Mutating a minibinder against nematode profilin

The target, a profilin from Nematoda, has the sequence MSWNDIISNNLVGSGNVSKAAILGFDGSVWAKSDNFNVSVEEAVAAGKCFTQLDALLGTGLRLEGQKYLVLNADEDRIIGKQGASGFFIYKTSKAVIISIYEQGLQPEMCSKTTGALADYFKSIGY

The starting design, an 83-residue minibinder, has the sequence GPPMSFPELMFREVMVRMRAHKKMMREMRKVRRRAAAAGGPPFLSERFMRAMERIRRKYERIVRREVRKLEREYRREQRAAAQ

Backbone model:
């Protein structure tokens, strides 16, 4: 079992998430779905986003070269949107979990799926 | 084989925590079942609560020990690979 299995089975494989990644807080990519073309600069920004909550609402985040408007940001999660697509970023004590939904998927289900994984990690002390 | 990567180290910590949590919950359920089998409402005595806390601290120590062992193994492999 690996981080790739978590991406495949718990995130993308749920049918609620189009693309996903798990990052260290320094922006290092521990795993991502093959279709998630996040750049190094974008991964660094995403990994550090919880340290810059106030600024995010004004600056947004760039993922796959597209600027997402940040709709909500708190210490536990960050929500962004770009057209029919959106992202959720959840924090654990060690990592950042990113999910993207695209047209045809439900934002609430993407959030619930990603949040459940983050909550599970927190429940075991991770 | 190749040296453990940092993401592999982080994932192995998840596995240590998952296994320890599962064992901890099993021990706690055993204590709860014995209290319930005594009849009446759930037993919440100071002795019961102390038993629950003892189990939790036991597994906190096990996890700390196992994670430190993983970290030492990782550092050893990184040093060996750098030679």
């Amino acid at each position: 079992m690996s981080w790739n299995d978590i991406i495949s089975n718990n995130l993308v494989g749920s049918g609620n998430v189009s693309k996903a990644a798990i990052l260290g807080f320094d922006g290092s990519v521990w795993a991502k779905s093959d279709n998630f073309n996040v750049s190094v600069e974008e991964a660094v920004a995403a990994g550090k986003c919880f340290t810059q909550l106030d600024a995010l609402l004004g600056t947004g985040l760039r993922l796959e070269g597209q600027k997402y408007l940040v709709l909500n940001a708190d210490e536990d999660r960050i929500i962004g949107k770009q057209g029919a697509s959106g992202f959720f970023i959840y924090k654990t004590s060690k990592a950042v979990i990113i999910s993207i939904y695209e047209q045809g998927l439900q934002p609430e289900m993407c959030s619930k799926t990603t949040g459940a994984l983050a909550d599970y990690f927190k429940s075991i002390g991770y | 084989g190749p040296p453990m990567s940092f993401p592999e180290l982080m994932f192995r910590e998840v596995m240590v925590r998952m296994r320890a949590h599962k064992k901890m919950m099993r021990e706690m359920r055993k204590v709860r079942r014995r209290a319930a089998a005594a009849g009446g409402p759930p037993f919440l005595s100071e002795r019961f609560m102390r038993a629950m806390e003892r189990i939790r601290r036991k597994y906190e120590r096990i996890v700390r020990r196992e994670v430190r062992k993983l970290e030492r193994e990782y550092r050893r492999e990184q040093r060996a690979a750098a030679q």

The site brings together the target's N-terminal M1 and S2, helical W3 and I6, W30 on a strand, K94 in a loop, and the C-terminal stretch from Y120 to Y126. The binder meets it with its first helix. Binder F6, P7 and M10 lie against target W30, while binder F11 and V14 touch target W3. Further along, binder E13, R17, M18 and H21 face the target's C-terminal stretch. The structures and binding effects described here, however reasonable they look, are computed and not measured.

The first mutant changes M to F at position 18, and predicted affinity is lower than for the starting design. Both side chains rest on target Y120, and the mutant even adds contacts from binder V14 to target F121 and from binder M15 to target M1. The contacts do not explain the loss, though a rigid ring may fit here less comfortably than a flexible chain.

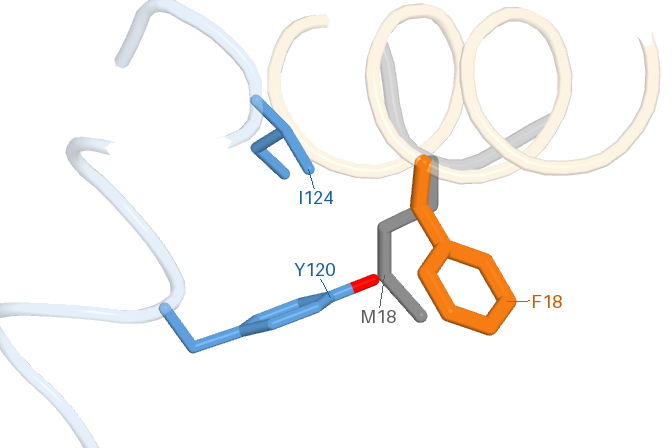
M to F at binder position 18 beside target Y120 and I124, with the old side chain gray, the new one orange and target residues blue. Each close-up shows one of several predicted models, with close polar atoms joined by dashes; some don't hold up in repeat predictions, and the text doesn't count them.

Changing E to Q at position 13 is predicted to be neutral, so the starting design remains the running best. The glutamate forms a salt bridge with target K94 and lies against Y126. Uncharged glutamine loses the bridge and only grazes Y126, while binder M10 gains packing against both residues. Either the salt bridge contributes little or the new packing makes up for it.

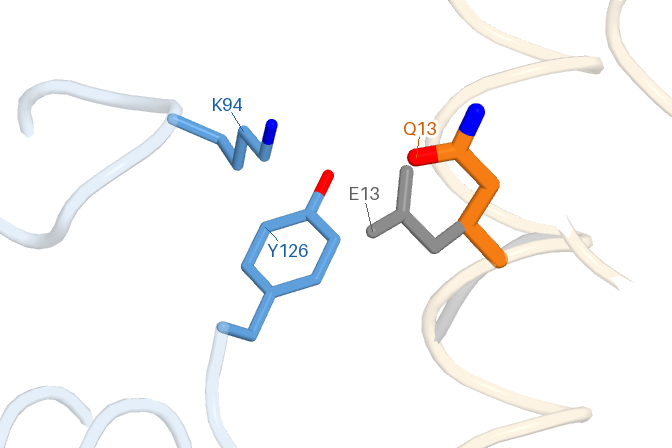
E to Q at binder position 13, with target K94 and Y126.

A double mutant, M to L at position 10 and M to F at position 18, ranks far worse. The two methionines normally touch target W30 and Y120, respectively, and without them no reliable bound arrangement emerges. The phenylalanine alone costs less, which suggests that branched leucine at position 10 adds to the damage.

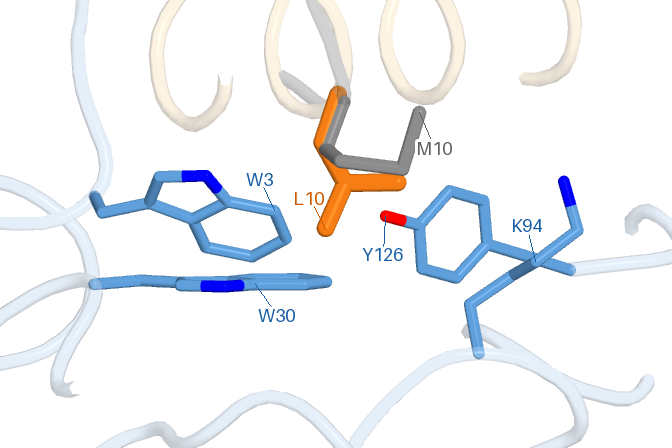
M to L at binder position 10, laid onto the earlier design's pose, with target W3, W30, K94 and Y126.

On its own, M to Y at position 10 is predicted to be severely damaging. Binder M10 lies against target W30 and makes a backbone hydrogen bond to Y126, whereas the tyrosine mutant cannot be placed with confidence. This spot probably suits a slender, unbranched side chain, a reading that also fits the leucine result.

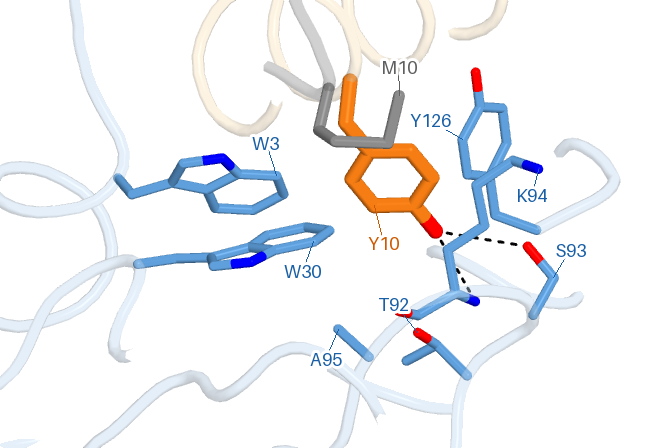
M to Y at binder position 10, with target residues including W3, W30, K94 and Y126.

The mutation M to P at position 18 is expected to reduce affinity sharply. Where methionine reaches target Y120, the proline mutant has no dependable position on the target. Proline lacks a backbone amide hydrogen and tends to kink a helix, so it may disturb the whole binding face.

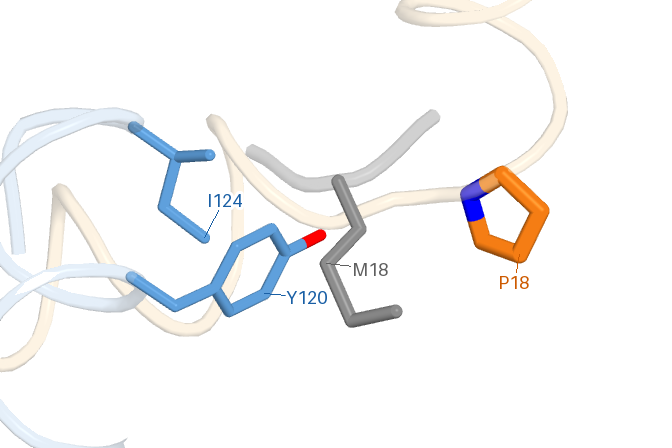
M to P at binder position 18, laid onto the earlier design's pose, with target Y120 and I124.

Combining E to F at position 13 with R to H at position 17 is predicted to be strongly deleterious. In the running best, binder E13 pairs with target K94, and binder R17 stretches across target I124, G125 and Y126, hydrogen bonding to the G125 backbone. Swapping both flexible, charged residues for rings leaves the binding mode uncertain, and the blame cannot be divided.

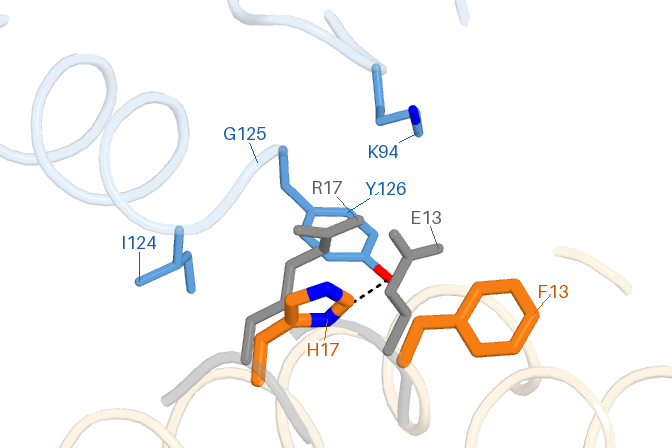
E to F at binder position 13 and R to H at 17, with target K94, I124, G125 and Y126.

With E to R at position 13 and R to Q at position 17, predicted affinity is lower. Glutamine keeps the hydrogen bond to target G125 and the packing on I124 and Y126, but no longer lies against G125. The new arginine puts a positive charge near target K94, and added packing by binder M10, V14 and M18 does not rescue the mutant. Since simply removing the charge at position 13 is tolerated, repulsion is a plausible cause, although the shorter residue at 17 may also matter.

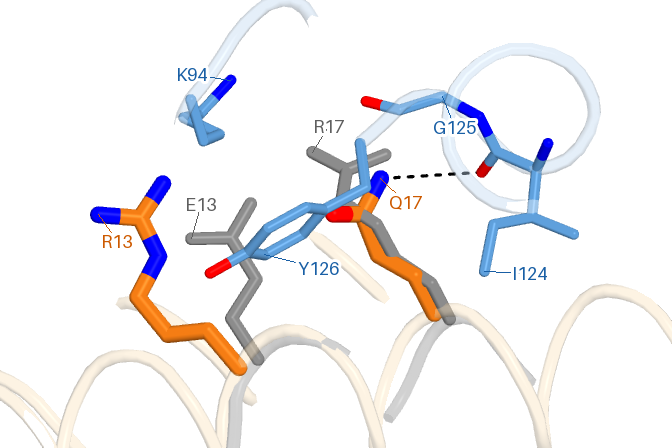
E to R at binder position 13 and R to Q at 17, with target K94, I124, G125 and Y126.

The next mutant carries P to Y at position 7 and M to L at position 10, and it ranks much worse. Both original residues touch target W30, and the backbone of binder P7 hydrogen bonds to target W3. No convincing complex is obtained for the mutant. Crowding around W30 is possible, but neither mutation is isolated.

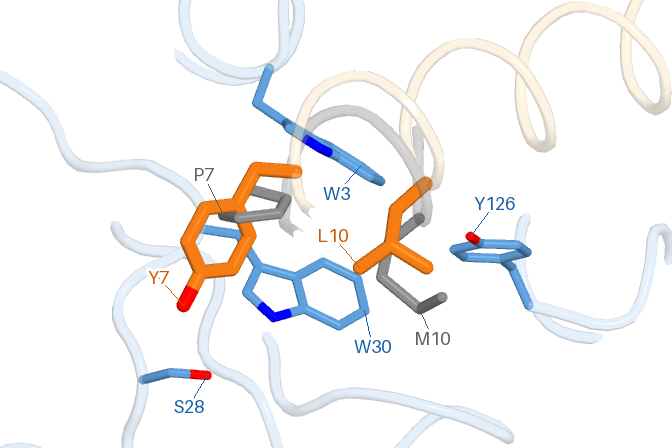
P to Y at binder position 7 and M to L at 10, with target W3, S28, W30 and Y126.

Pairing F to M at position 11 with P to G at position 42 is predicted to be beneficial, and this mutant becomes the running best. Methionine keeps the phenylalanine's contacts with target M1, S2 and W3 but gives up I6. Binder M10 now reaches target K94 while losing its hydrogen bond to Y126, binder V14 gains target F121, and binder M18 gains target M1. Position 42 sits in a binder loop and makes no lasting contact with the target as either residue. The helix may settle differently, or the more flexible loop may help indirectly, so neither mutation can take the credit alone.

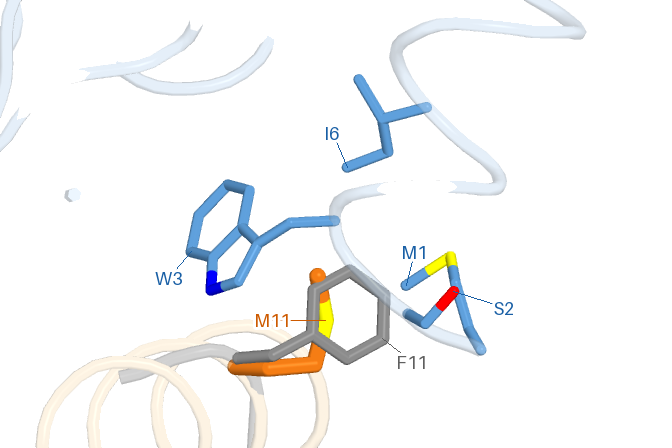
F to M at binder position 11, with target M1, S2, W3 and I6.

On this new background, M to F at position 11 together with R to T at position 17 is expected to reduce affinity. Phenylalanine recovers target I6, but the short threonine touches only I124, abandoning G125 and Y126. Binder E13 trades its salt bridge for a hydrogen bond to target Y126, which binder M10 now also packs against, and binder V14 loses target W3 and F121. Lost reach at position 17 is a reasonable suspect, though the pair does not prove it.

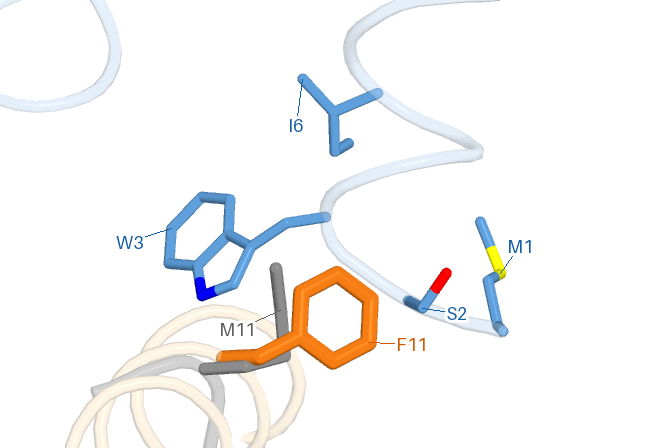
M to F at binder position 11, shown against target M1, S2, W3 and I6.

A mutant with F to W at position 6 and V to Y at position 14 is predicted to be highly damaging. Binder F6 normally leans on target W30, and binder V14 sits among target W3, F121 and Y126. With both enlarged, the binder finds no well-defined placement. Either ring could be too bulky, and tyrosine would also bring a hydroxyl into largely nonpolar surroundings.

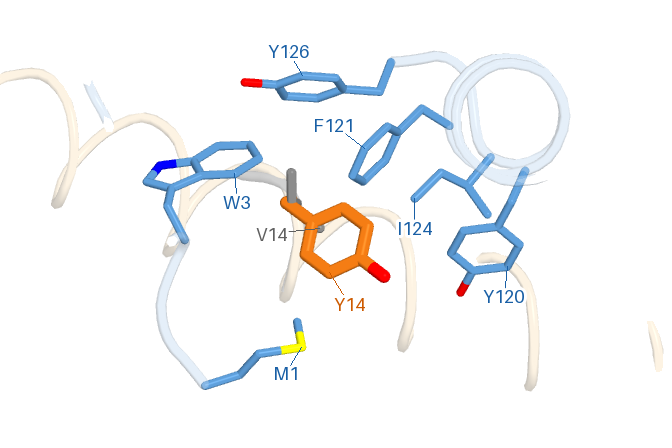
V to Y at binder position 14, laid onto the earlier design's pose, with target residues including W3, F121 and Y126.

Mutating V to M at position 14 and H to L at position 21 gives a design that ranks worse. Methionine keeps the valine's partners, adds target I124 and makes a backbone hydrogen bond to Y126, while leucine nearly loses the histidine's contact with I124. Binder M10 shifts from target K94 to Y126. Binder R17 leaves target G125 and comes close to the like-charged K94. The extra contacts at position 14 may be outweighed by these changes further along the helix.

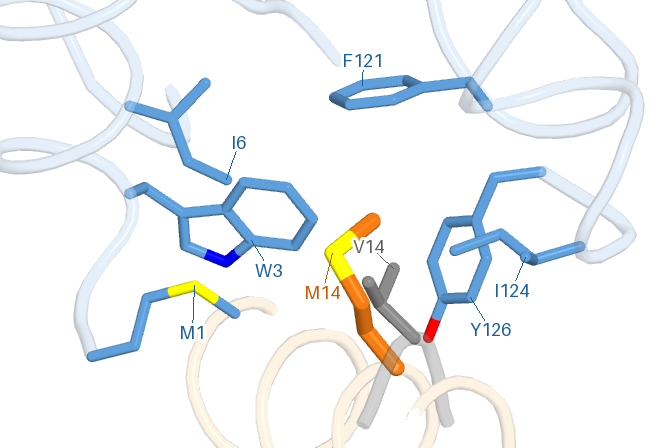
V to M at binder position 14, with target residues including W3, F121, I124 and Y126.

The single mutation P to A at position 7 is predicted to be deleterious. Alanine preserves both the backbone hydrogen bond to target W3 and the contact with W30, while binder M10 exchanges its packing on target K94 for a hydrogen bond to Y126. These contacts offer no clear explanation. Proline may cover W30 more fully or fix the backbone near the start of the helix.

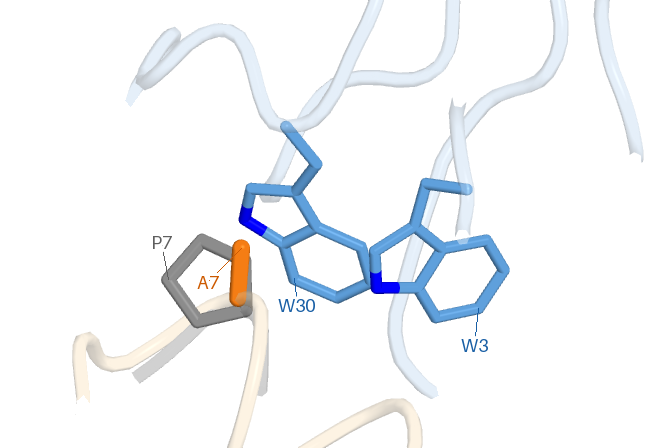
P to A at binder position 7, with target W3 and W30.

Changing V to L at position 14 is expected to enhance affinity, and the leucine is carried into the running best. It touches the same target residues as valine, namely W3, F121 and Y126. Binder M10 regains its backbone hydrogen bond to target Y126, although binder F6 loses target W30 and binder R17 loses its hydrogen bond to target G125. Leucine is slightly larger and favors helices more than valine does, so it probably fills this aromatic hollow better without the bulk of a ring.

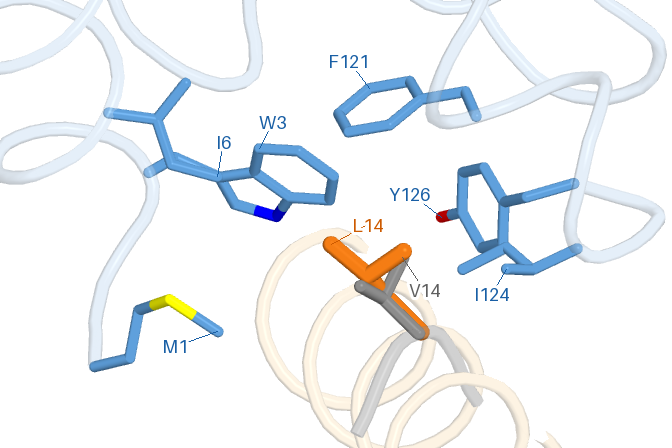
V to L at binder position 14, with target residues including W3, F121 and Y126.

Introducing P to T at position 7 and M to H at position 11 makes predicted affinity much lower. Threonine retains the proline's contacts with target W3 and W30. Histidine stays against target S2 and W3 but replaces packing on M1 with a hydrogen bond to its backbone, and binder R17 gains a hydrogen bond to the backbone of target I124. New hydrogen bonds need not pay for placing polar groups against a hydrophobic surface, and losing the proline may contribute too.

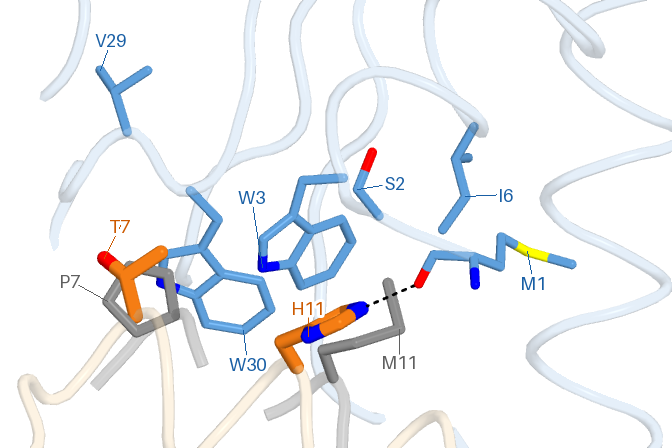
P to T at binder position 7 and M to H at 11, with target residues including M1, S2, W3 and W30.

The combination of M to K at position 11 and R to L at position 17 also ranks far worse. The original residues cover the target's N-terminal and C-terminal ends, respectively, and the mutant yields no trustworthy pose. Lysine brings a charge to a hydrophobic patch, and leucine lacks arginine's reach and polar tip. Either could be responsible.

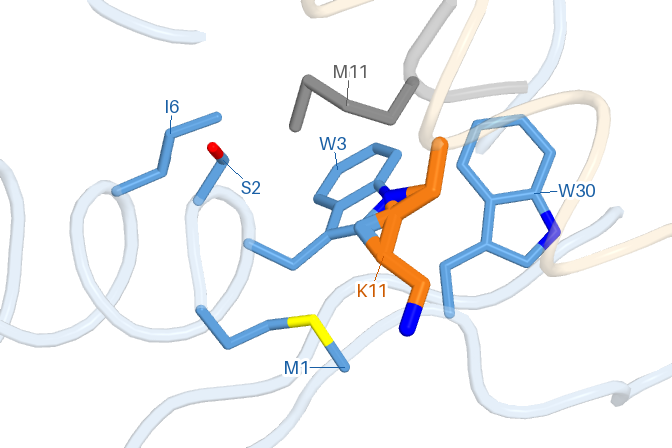
M to K at binder position 11, with target M1, S2, W3, I6 and W30.

Made alone, M to F at position 11 is predicted to be tolerated, with essentially no change, and the running best keeps its methionine. Phenylalanine adds target I6 to the contacts with M1, S2 and W3, while binder M18 loses target M1. With leucine at 14, then, either hydrophobic residue serves. This cautions against crediting the earlier gain to M11 alone, and it points toward threonine at 17 as the liability in the earlier pair, although the background differs.

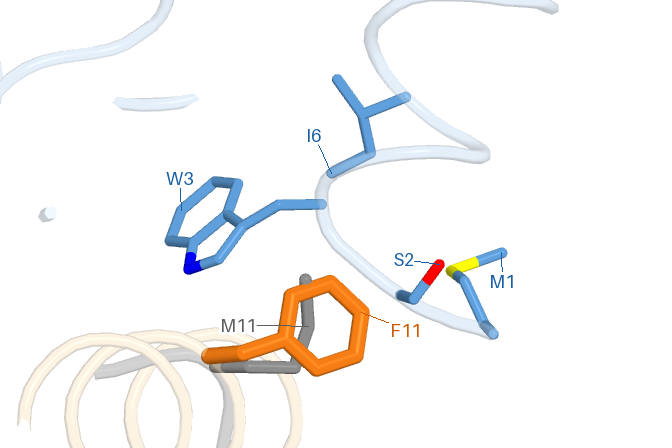
The lone mutation of M to F at binder position 11, with target M1, S2, W3 and I6.

The best design overall carries F to M at position 11, V to L at position 14 and P to G at position 42. It ranks far better than the starting design, and its interface is predicted with confidence.

Its sequence is GPPMSFPELMMRELMVRMRAHKKMMREMRKVRRRAAAAGGPGFLSERFMRAMERIRRKYERIVRREVRKLEREYRREQRAAAQ

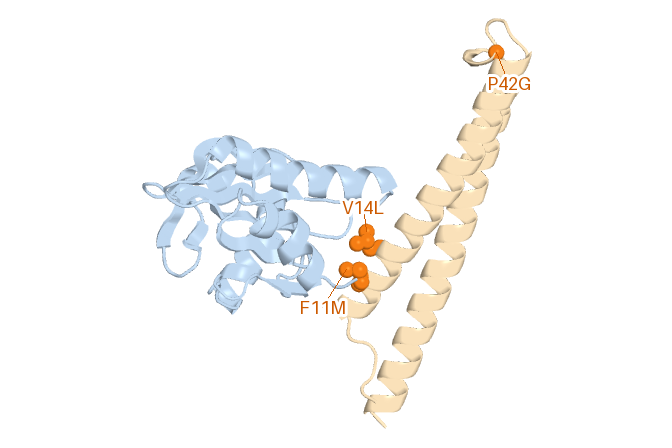
The final complex, with the target pale blue, the binder pale orange and the side chains that differ from the start as orange spheres.

For this target, the predictions favor a helix that lays moderately sized hydrophobic side chains against an aromatic surface. They prefer proline at binder position 7, beside target W3 and W30, and a slender methionine at 10, among target W30, K94 and Y126. Position 11 takes methionine or phenylalanine against the target's N-terminus. Leucine at 14, amid target W3, F121 and Y126, is the one improvement traced to a single mutation. Methionine is preferred at 18, against target M1 and Y120. Arginine at 17 and histidine at 21 are worth retaining along the target's C-terminal stretch, although they are only ever changed in double mutants, whereas the charge at 13 appears dispensable.

The predictions disfavor tyrosine at 10, phenylalanine or proline at 18, and alanine at 7. Less certainly, because the evidence comes from paired mutations, they argue against leucine at 10, a large ring at 14, a polar or charged residue at 11, and added positive charge near target K94.